Side-chain changes in a minibinder against a Nostoc hemagglutinin domain

A binder to this site faces two chemical demands: pairing with the backbone amides of exposed β-strands, and covering the nonpolar side chains beside them without burying unsatisfied polar groups. The target is a filamentous hemagglutinin N-terminal domain-containing protein from Nostoc, and the binder is a 91-residue miniprotein. All structures and binding changes described here are computed, and none is measured at the bench.

Target sequence: MNRSHLKAWVLTVSIVSALLCAQSSAAQVIPDATLPVGERSQVSGNLNVQIDGGARRGGNLFHSFSQFSIPMDGSAYFNNAVDVQNIFSRVTGGSISNIDGLIRANGTANLFLLNPNGILFSPNASLNIGGSFVATTATAIGFPNGEVFSSDAT

Starting binder sequence: DDDDSFLRVELIGLPNARIVVVEADDPYVTVRFDPSGRVVIRDESGRRFLPLLVLDADTGEILGIMLINRDNPEAARRLLRAFGLPESLLD

Computed backbone of the complex, before any changes:
């Protein structure tokens, strides 16, 4: 019987020493301009950010950020419509995502976080979502129609 | 409403990815995040999440984590179908 012991397995991410200058207590949830005009991610707030907008395609809601990190005591709230089935978020800006706060969404949406540069889950990371959570270093997500949602969106 | 069967997904940029269930020979699995930046998977309740890893089949590197929410079976089944994983994992 071949047994794998996963207790020591961890998602290992190199932490680039973040230059936490003027806004060390602010969430770093910065929308980019890679989604179509009028369908871009919209972020408001400072420590506790609300995420509106995005590109809706049927049951799928797409968000795109140049940076996605949440400090301790911070939060990112995806303000999705309750009938959204999947939220796909990509990080395009080349920075590691450090999650040390709350990620929240509405309804039963599954939440995907895509960052090929790495995702660090720190001790205060938490989830308040009605669906499932996927975090991955994949560069893109492919769909059956041949469309691709890529973090390399230039 | 249950028939959004068009969602299927492929993870791109992970050519050797394999999705595995966390081994259950330990009856206590905790899902938590540790200060070193590593994810330590423990299910404190045994009921909230089914943890899966996305691994590089050649190197064993962790390429992602999936936390399948057992408290919402409809959403969990949508995710499992999206990855072509057996829905019986929730049984």
């Amino acid at each position: 019987m071949n047994r794998s012991h996963l207790k020591a397995w961890v998602l290992t991410v190199s932490i680039v020493s973040a230059l936490l200058c003027a806004q060390s207590s602010a969430a770093q949830v910065i929308p980019d301009a890679t989604l179509p005009v009028g369908e871009r991610s919209q972020v408001s707030g400072n420590l506790n950010v609300q995420i509106d907008g995005g590109a809706r395609r049927g049951g799928n809601l797409f968000h795109s950020f140049s940076q996605f990190s949440i400090p301790m005591d911070g939060s990112a709230y995806f303000n999705n419509a309750v009938d959204v089935q999947n939220i796909f978020s990509r990080v395009t800006g080349g920075s590691i995502s450090n999650i040390d706060g709350l990620i929240r969404a509405n309804g039963t949406a599954n939440l995907f976080l895509l960052n090929p540069n790495g995702i660090l889950f720190s001790p205060n990371a938490s989830l308040n979502i009605g669906g499932s959570f996927v975090a991955t270093t994949a560069t893109a997500i492919g769909f059956p129609n041949g469309e691709v949602f890529s973090s390399d969106a230039t | 409403d249950d028939d959004d069967s068009f969602l299927r997904v492929e993870l791109i940029g992970l050519p050797n990815a394999r999705i595995v269930v966390v081994e259950a020979d330990d009856p206590y699995v905790t899902v938590r995040f540790d200060p070193s930046g590593r994810v330590v998977i423990r299910d404190e309740s045994g009921r909230r999440f089914l943890p899966l890893l996305v691994l590089d089949a050649d190197t064993g590197e962790i390429l992602g984590i999936m936390l399948i929410n057992r408290d919402n079976p409809e959403a969990a089944r949508r995710l499992l179908r999206a990855f072509g994983l057996p829905e019986s994992l929730l049984d």

At the start, the binder's first strand pairs with target residues 139 to 142, and its fourth strand with target residues 133 to 137. Every mutation is in the binder, and each trial is made from and compared with the running best, initially the starting design.

Trial 1 introduces p.Leu14Ser/p.Phe33Val, and the predicted effect is negative. Binder Leu14 rests against target Ala138, which serine only grazes. Binder Phe33 packs against target Phe121, whereas valine instead makes a backbone hydrogen bond with target Ile119 as the binder shifts. Lost nonpolar contact at either position could explain the decline.

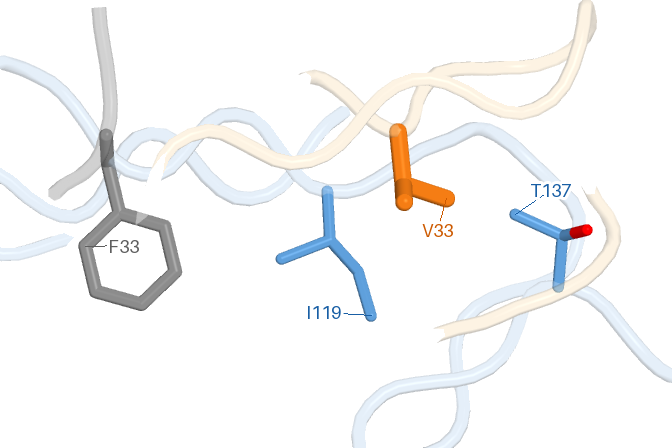
The p.Phe33Val site with target Ile119 and Thr137, the old binder overlaid on the new pose; in the close-ups, old side chains are gray, new ones orange and target residues blue. Each close-up shows one of several predicted models, with close polar atoms joined by dashes; the text follows the consensus of the predictions, so the two can differ.

In trial 2, p.Glu23Gly/p.Phe83Tyr has a strongly negative predicted effect. Binder loop position 23 makes no lasting target contact with either residue. Binder Phe83 lies against target Phe112 and Val134, and tyrosine loses both, although binder Ser5 gains a hydrogen bond to target Asn86. The hydroxyl may suit this nonpolar patch poorly, but the glycine could also loosen the binder's fold.

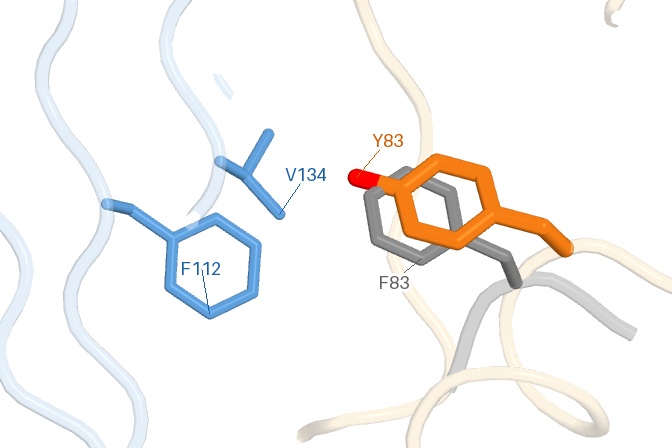
The p.Phe83Tyr site with target Phe112 and Val134.

For p.Leu55Ala/p.Leu63Val/p.Asn72Gln, in trial 3, the predicted effect is neutral. Binder position 55 stays clear of the target, and position 72 only brushes it before and after. Binder Val63 keeps the hydrogen bonds that leucine makes to target Thr136 and Thr137. These use the binder's main chain, which probably explains the tolerance.

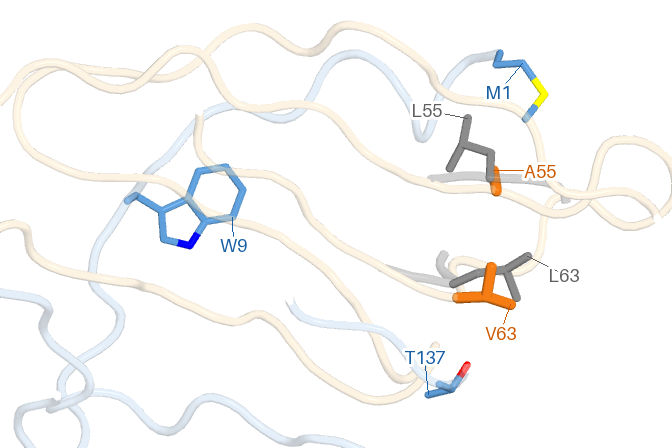
The p.Leu63Val/p.Leu55Ala sites with target Met1, Trp9 and Thr137.

Trial 4 combines p.Glu10Met/p.Phe33Tyr/p.Phe83His, with a negative predicted effect. In the binder's first strand, Met10 loses the backbone pairing of Glu10 with target Gly142. Binder Tyr33 retains only a glancing contact with target Phe121, and binder His83 leaves target Phe112 and Val134. More polar rings plausibly fit these surfaces less well, though no single mutation can be blamed.

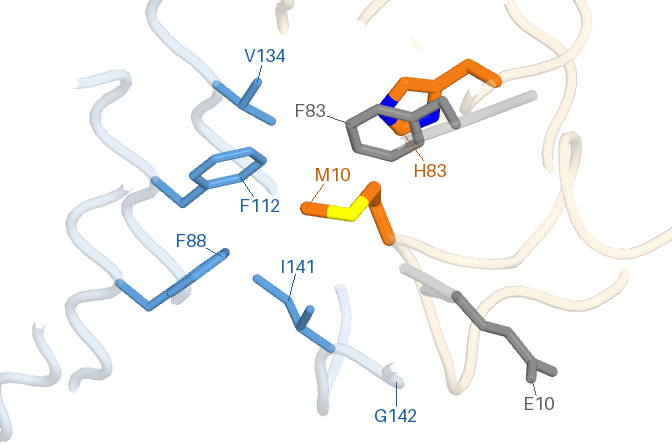
The p.Glu10Met/p.Phe83His sites with target Phe88, Phe112, Val134, Ile141 and Gly142.

With p.Val9Leu/p.Ile12Arg/p.Phe49Arg in trial 5, the predicted effect is positive. Binder Leu9 keeps valine's contacts with target Phe88, Ile141 and Phe143 and also reaches Phe112. Binder Arg12 preserves the backbone pairing with target Thr139 and Ala140 but gives up Val148. Binder Arg49, replacing a phenylalanine with no stable contact, hydrogen bonds to the backbone of target Ile129 and Gly131, whose carbonyls are natural partners for a guanidinium group.

Elsewhere, binder Asn69 loses its hydrogen bond to target Gly131, and binder Phe83 loses target Val134. Fuller packing at position 9 and the bonds from position 49 may outweigh these losses, but their contributions are not separated. All three mutations enter the running best.

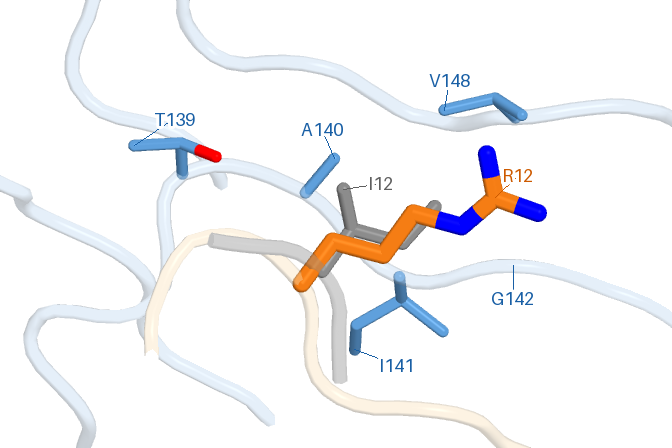
The p.Ile12Arg site with target Thr139, Ala140, Ile141, Gly142 and Val148.

Trial 6 makes p.Leu67Met/p.Leu79Ser, for which the predicted effect is negative. In the binder's fourth strand, Met67 keeps leucine's pairing and packing with target Phe133 and adds Leu127. In the binder's helix, Ser79 trades leucine's packing against target Phe112 for hydrogen bonds to target Asn110 and Ser132. Such bonds compete with water and may not repay the lost nonpolar contact.

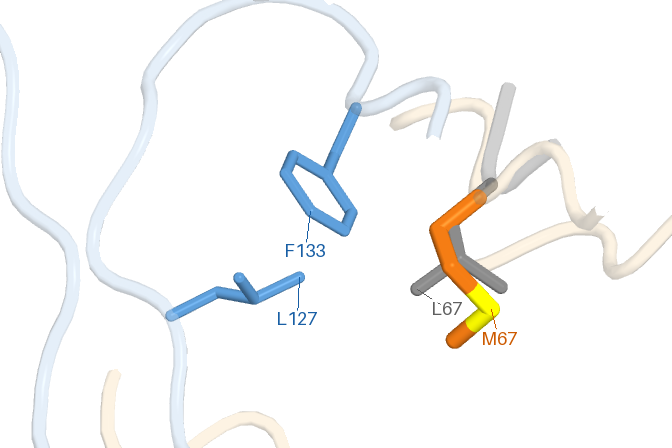
The p.Leu67Met site with target Leu127 and Phe133.

The mutations in trial 7 are p.Leu14Trp/p.Arg47Glu/p.Leu67Tyr, and their predicted effect is strongly negative. Binder Trp14 extends from target Ala138 onto Thr136 and Thr137, while binder Tyr67 adds target Leu127 to Phe133. Binder position 47 skims target Ile129 and Gly130 with either charge. The contacts do not explain the decline; crowding by the larger rings, or a carboxylate near backbone carbonyls, may contribute.

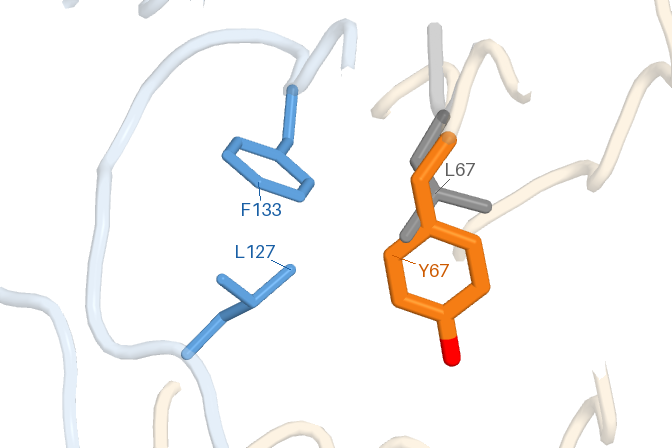
The p.Leu67Tyr site with target Leu127 and Phe133.

In trial 8, p.Phe6Tyr/p.Leu9Met/p.Leu67Glu produces a large negative predicted effect. Binder position 6 remains peripheral, and binder Met9 meets the same nonpolar cluster as leucine. Binder Glu67 still pairs with the backbone of target Phe133 but no longer packs against that residue. A charge beside this aromatic ring is the likeliest cost, although it is not tested alone.

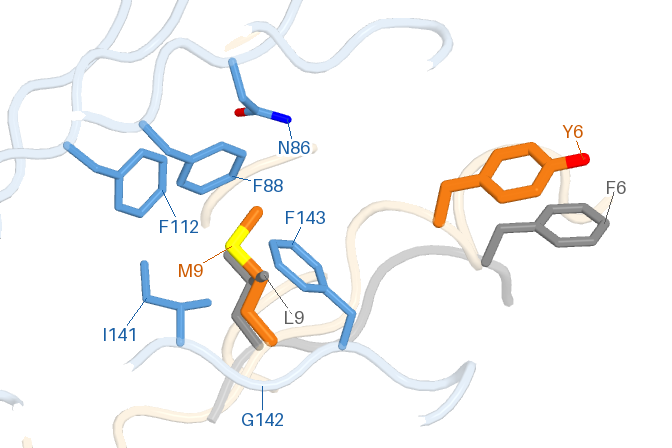
The p.Leu9Met/p.Phe6Tyr sites with target Asn86, Phe88, Phe112, Ile141, Gly142 and Phe143.

Trial 9, p.Pro35Gly/p.Ile41Val, is predicted to be neutral. Binder loop position 35 does not engage the target in either form. Binder Val41 covers target Phe121 and Leu127 as isoleucine does, suggesting that the smaller branched side chain suffices.

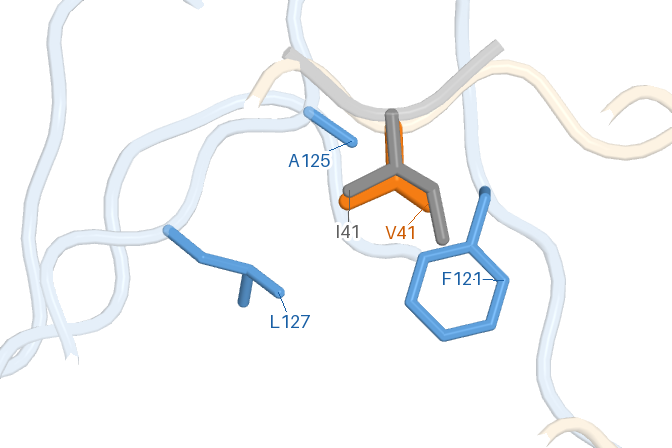
The p.Ile41Val site with target Phe121, Ala125 and Leu127.

For trial 10, p.Leu9Phe/p.Glu44Leu gives a neutral predicted effect. Binder Phe9 contacts target Phe88, Phe112, Ile141 and Phe143, just as leucine does, so this cluster appears to accept either shape. Binder Leu44 moves its side-chain contact from target Asn128 to Ser126 while keeping the backbone pairing with Leu127.

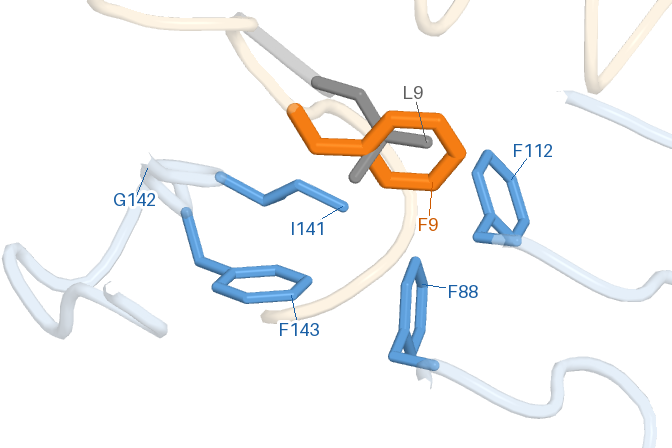
The p.Leu9Phe site with target Phe88, Phe112, Ile141, Gly142 and Phe143.

Trial 11 introduces p.Leu14Met/p.Glu44Gln, and the predicted effect is negligible. Binder Met14 takes over leucine's contact with target Ala138. Binder Gln44 keeps glutamate's contacts with target Leu127 and Asn128 and adds packing and a hydrogen bond at Ser126. Solvent exposure may limit the value of that bond.

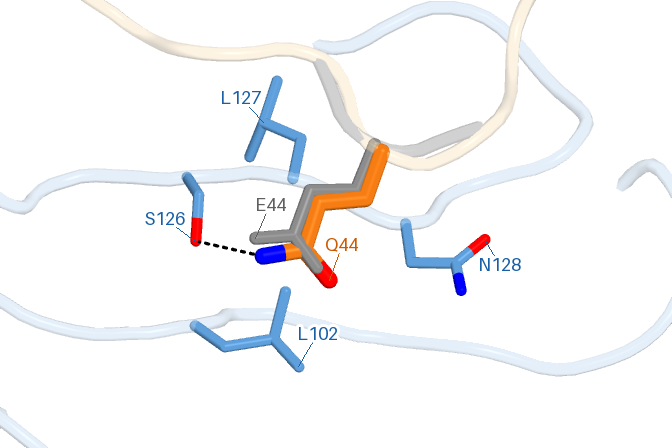
The p.Glu44Gln site with target Leu102, Ser126, Leu127 and Asn128.

With p.Glu10Tyr/p.Gly64Leu/p.Ile65Trp, trial 12 has a negative predicted effect. In the binder's fourth strand, Leu64 packs against target Thr136, which glycine hardly meets, and Trp65 adds target Phe133 to Phe121. The binder shifts, however, and its first strand slips by two residues. Its Tyr10 takes over the pairing with target Thr139 and Ala140, its Arg8 pairs with target Gly142, and its Leu9 loses target Phe112 and Phe143. The added bulk appears to come at the expense of strand register.

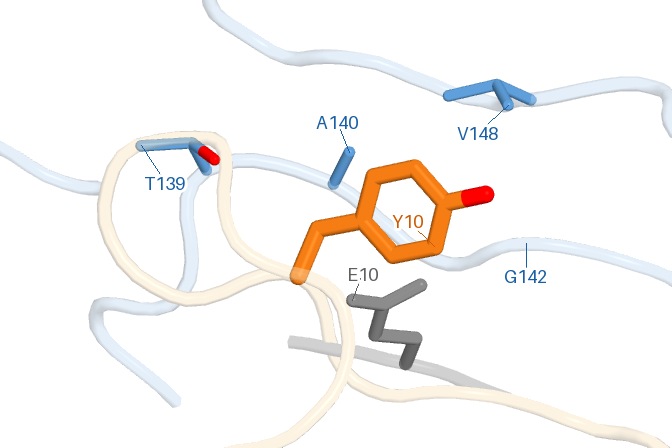
The p.Glu10Tyr site with target Thr139, Ala140, Gly142 and Val148, the old binder overlaid on the new pose.

In trial 13, p.Glu10Thr/p.Arg12Glu leaves predicted binding essentially unchanged. Binder Thr10 still pairs with target Gly142, and binder Glu12 with target Thr139 and Ala140. Tolerance of the charge reversal suggests that position 12 works mainly through its backbone.

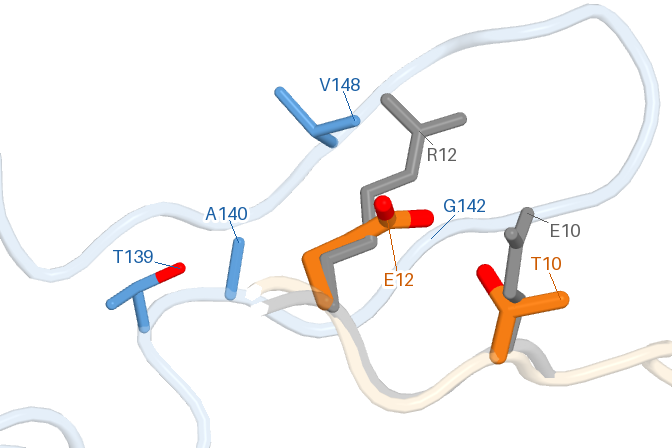
The p.Arg12Glu/p.Glu10Thr sites with target Thr139, Ala140, Gly142 and Val148.

Trial 14 makes p.Leu7Arg/p.Asn72Asp, and the predicted effect is positive. In the running best, binder Leu7 only grazes target Asn86 and Pro144, and arginine makes no persistent contact. Binder position 72 is unengaged with either residue. Direct contacts therefore do not account for the gain, though charged side chains may suit these loops if they face water. Both mutations are carried forward.

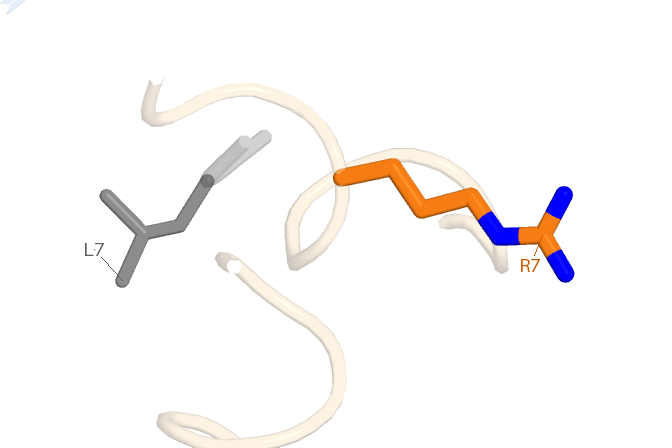
The p.Leu7Arg site, with the old binder overlaid on the new pose and no target residue close enough to be drawn.

The predicted effect of p.Gly64Ser/p.Met66Phe in trial 15 is neutral. Binder Ser64 gains packing and a hydrogen bond with target Thr136, while binder Leu63 loses its own bond to that residue, so the changes may cancel. Binder Phe66 covers target Val134 as methionine does.

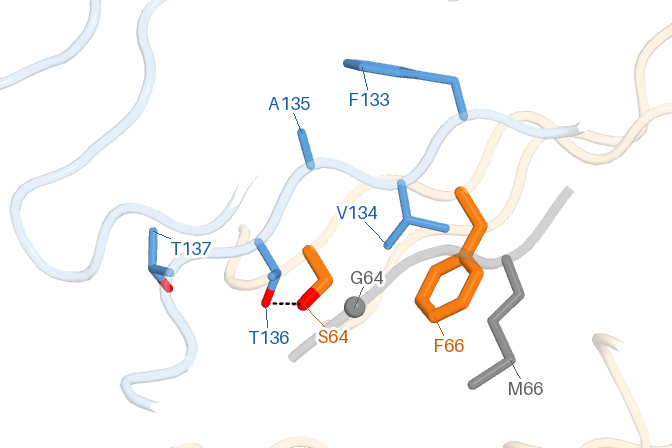
The p.Gly64Ser/p.Met66Phe sites with target Phe133, Val134, Ala135, Thr136 and Thr137.

In trial 16, p.Arg47Trp/p.Phe83Gln has a negative predicted effect. Binder Arg47 hydrogen bonds to the backbone of target Gly130 in the running best, whereas tryptophan merely lies against it. Binder Gln83 keeps little of phenylalanine's contact with target Phe112, and binder Ser45 and Asn69 lose packing on target Asn128 and Gly131, respectively. Either mutation could be responsible, since each mismatches the polarity of its site.

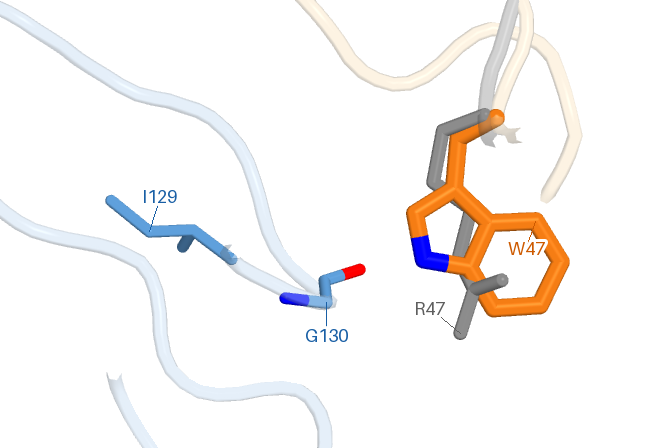
The p.Arg47Trp site with target Ile129 and Gly130.

The best design overall comes from trial 14 and carries p.Leu7Arg/p.Val9Leu/p.Ile12Arg/p.Phe49Arg/p.Asn72Asp. Its interface is modelled with confidence, and it is predicted to bind better than the starting design.

Final binder sequence: DDDDSFRRLELRGLPNARIVVVEADDPYVTVRFDPSGRVVIRDESGRRRLPLLVLDADTGEILGIMLINRDDPEAARRLLRAFGLPESLLD

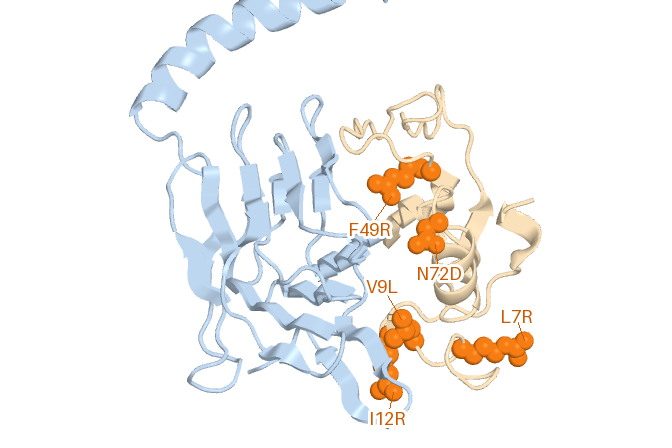
The final complex, with the target pale blue, the binder pale orange and side chains that differ from the start as orange spheres.

For this target, the predictions favor backbone pairing held in register: binder positions 10 and 12 with target Gly142, Thr139 and Ala140; binder 63, 65 and 67 with target Thr137, Ala135 and Phe133; and binder 42 and 44 with target Ala125 and Leu127. Side chains at binder 12, 44 and 63 have some latitude.

Around these strands, they favor nonpolar side chains: leucine or phenylalanine at binder 9 against target Phe112, Ile141 and Phe143; leucine or methionine at 14 against target Ala138; isoleucine or valine at 41 against target Phe121 and Leu127; and methionine or phenylalanine at 66 against target Val134. They also favor retaining binder Phe33, Leu67, Leu79 and Phe83. Arginines at binder 47 and 49 suit the backbone of target Ile129 to Gly131, and the best design has charged residues at the peripheral positions 7 and 72.

The changes to avoid, inferred from combined mutations, are polar replacements at binder 33, 67, 79 and 83, loss of Arg47, and bulky residues that may displace the paired strands. Extra contacts alone do not reliably improve predicted binding.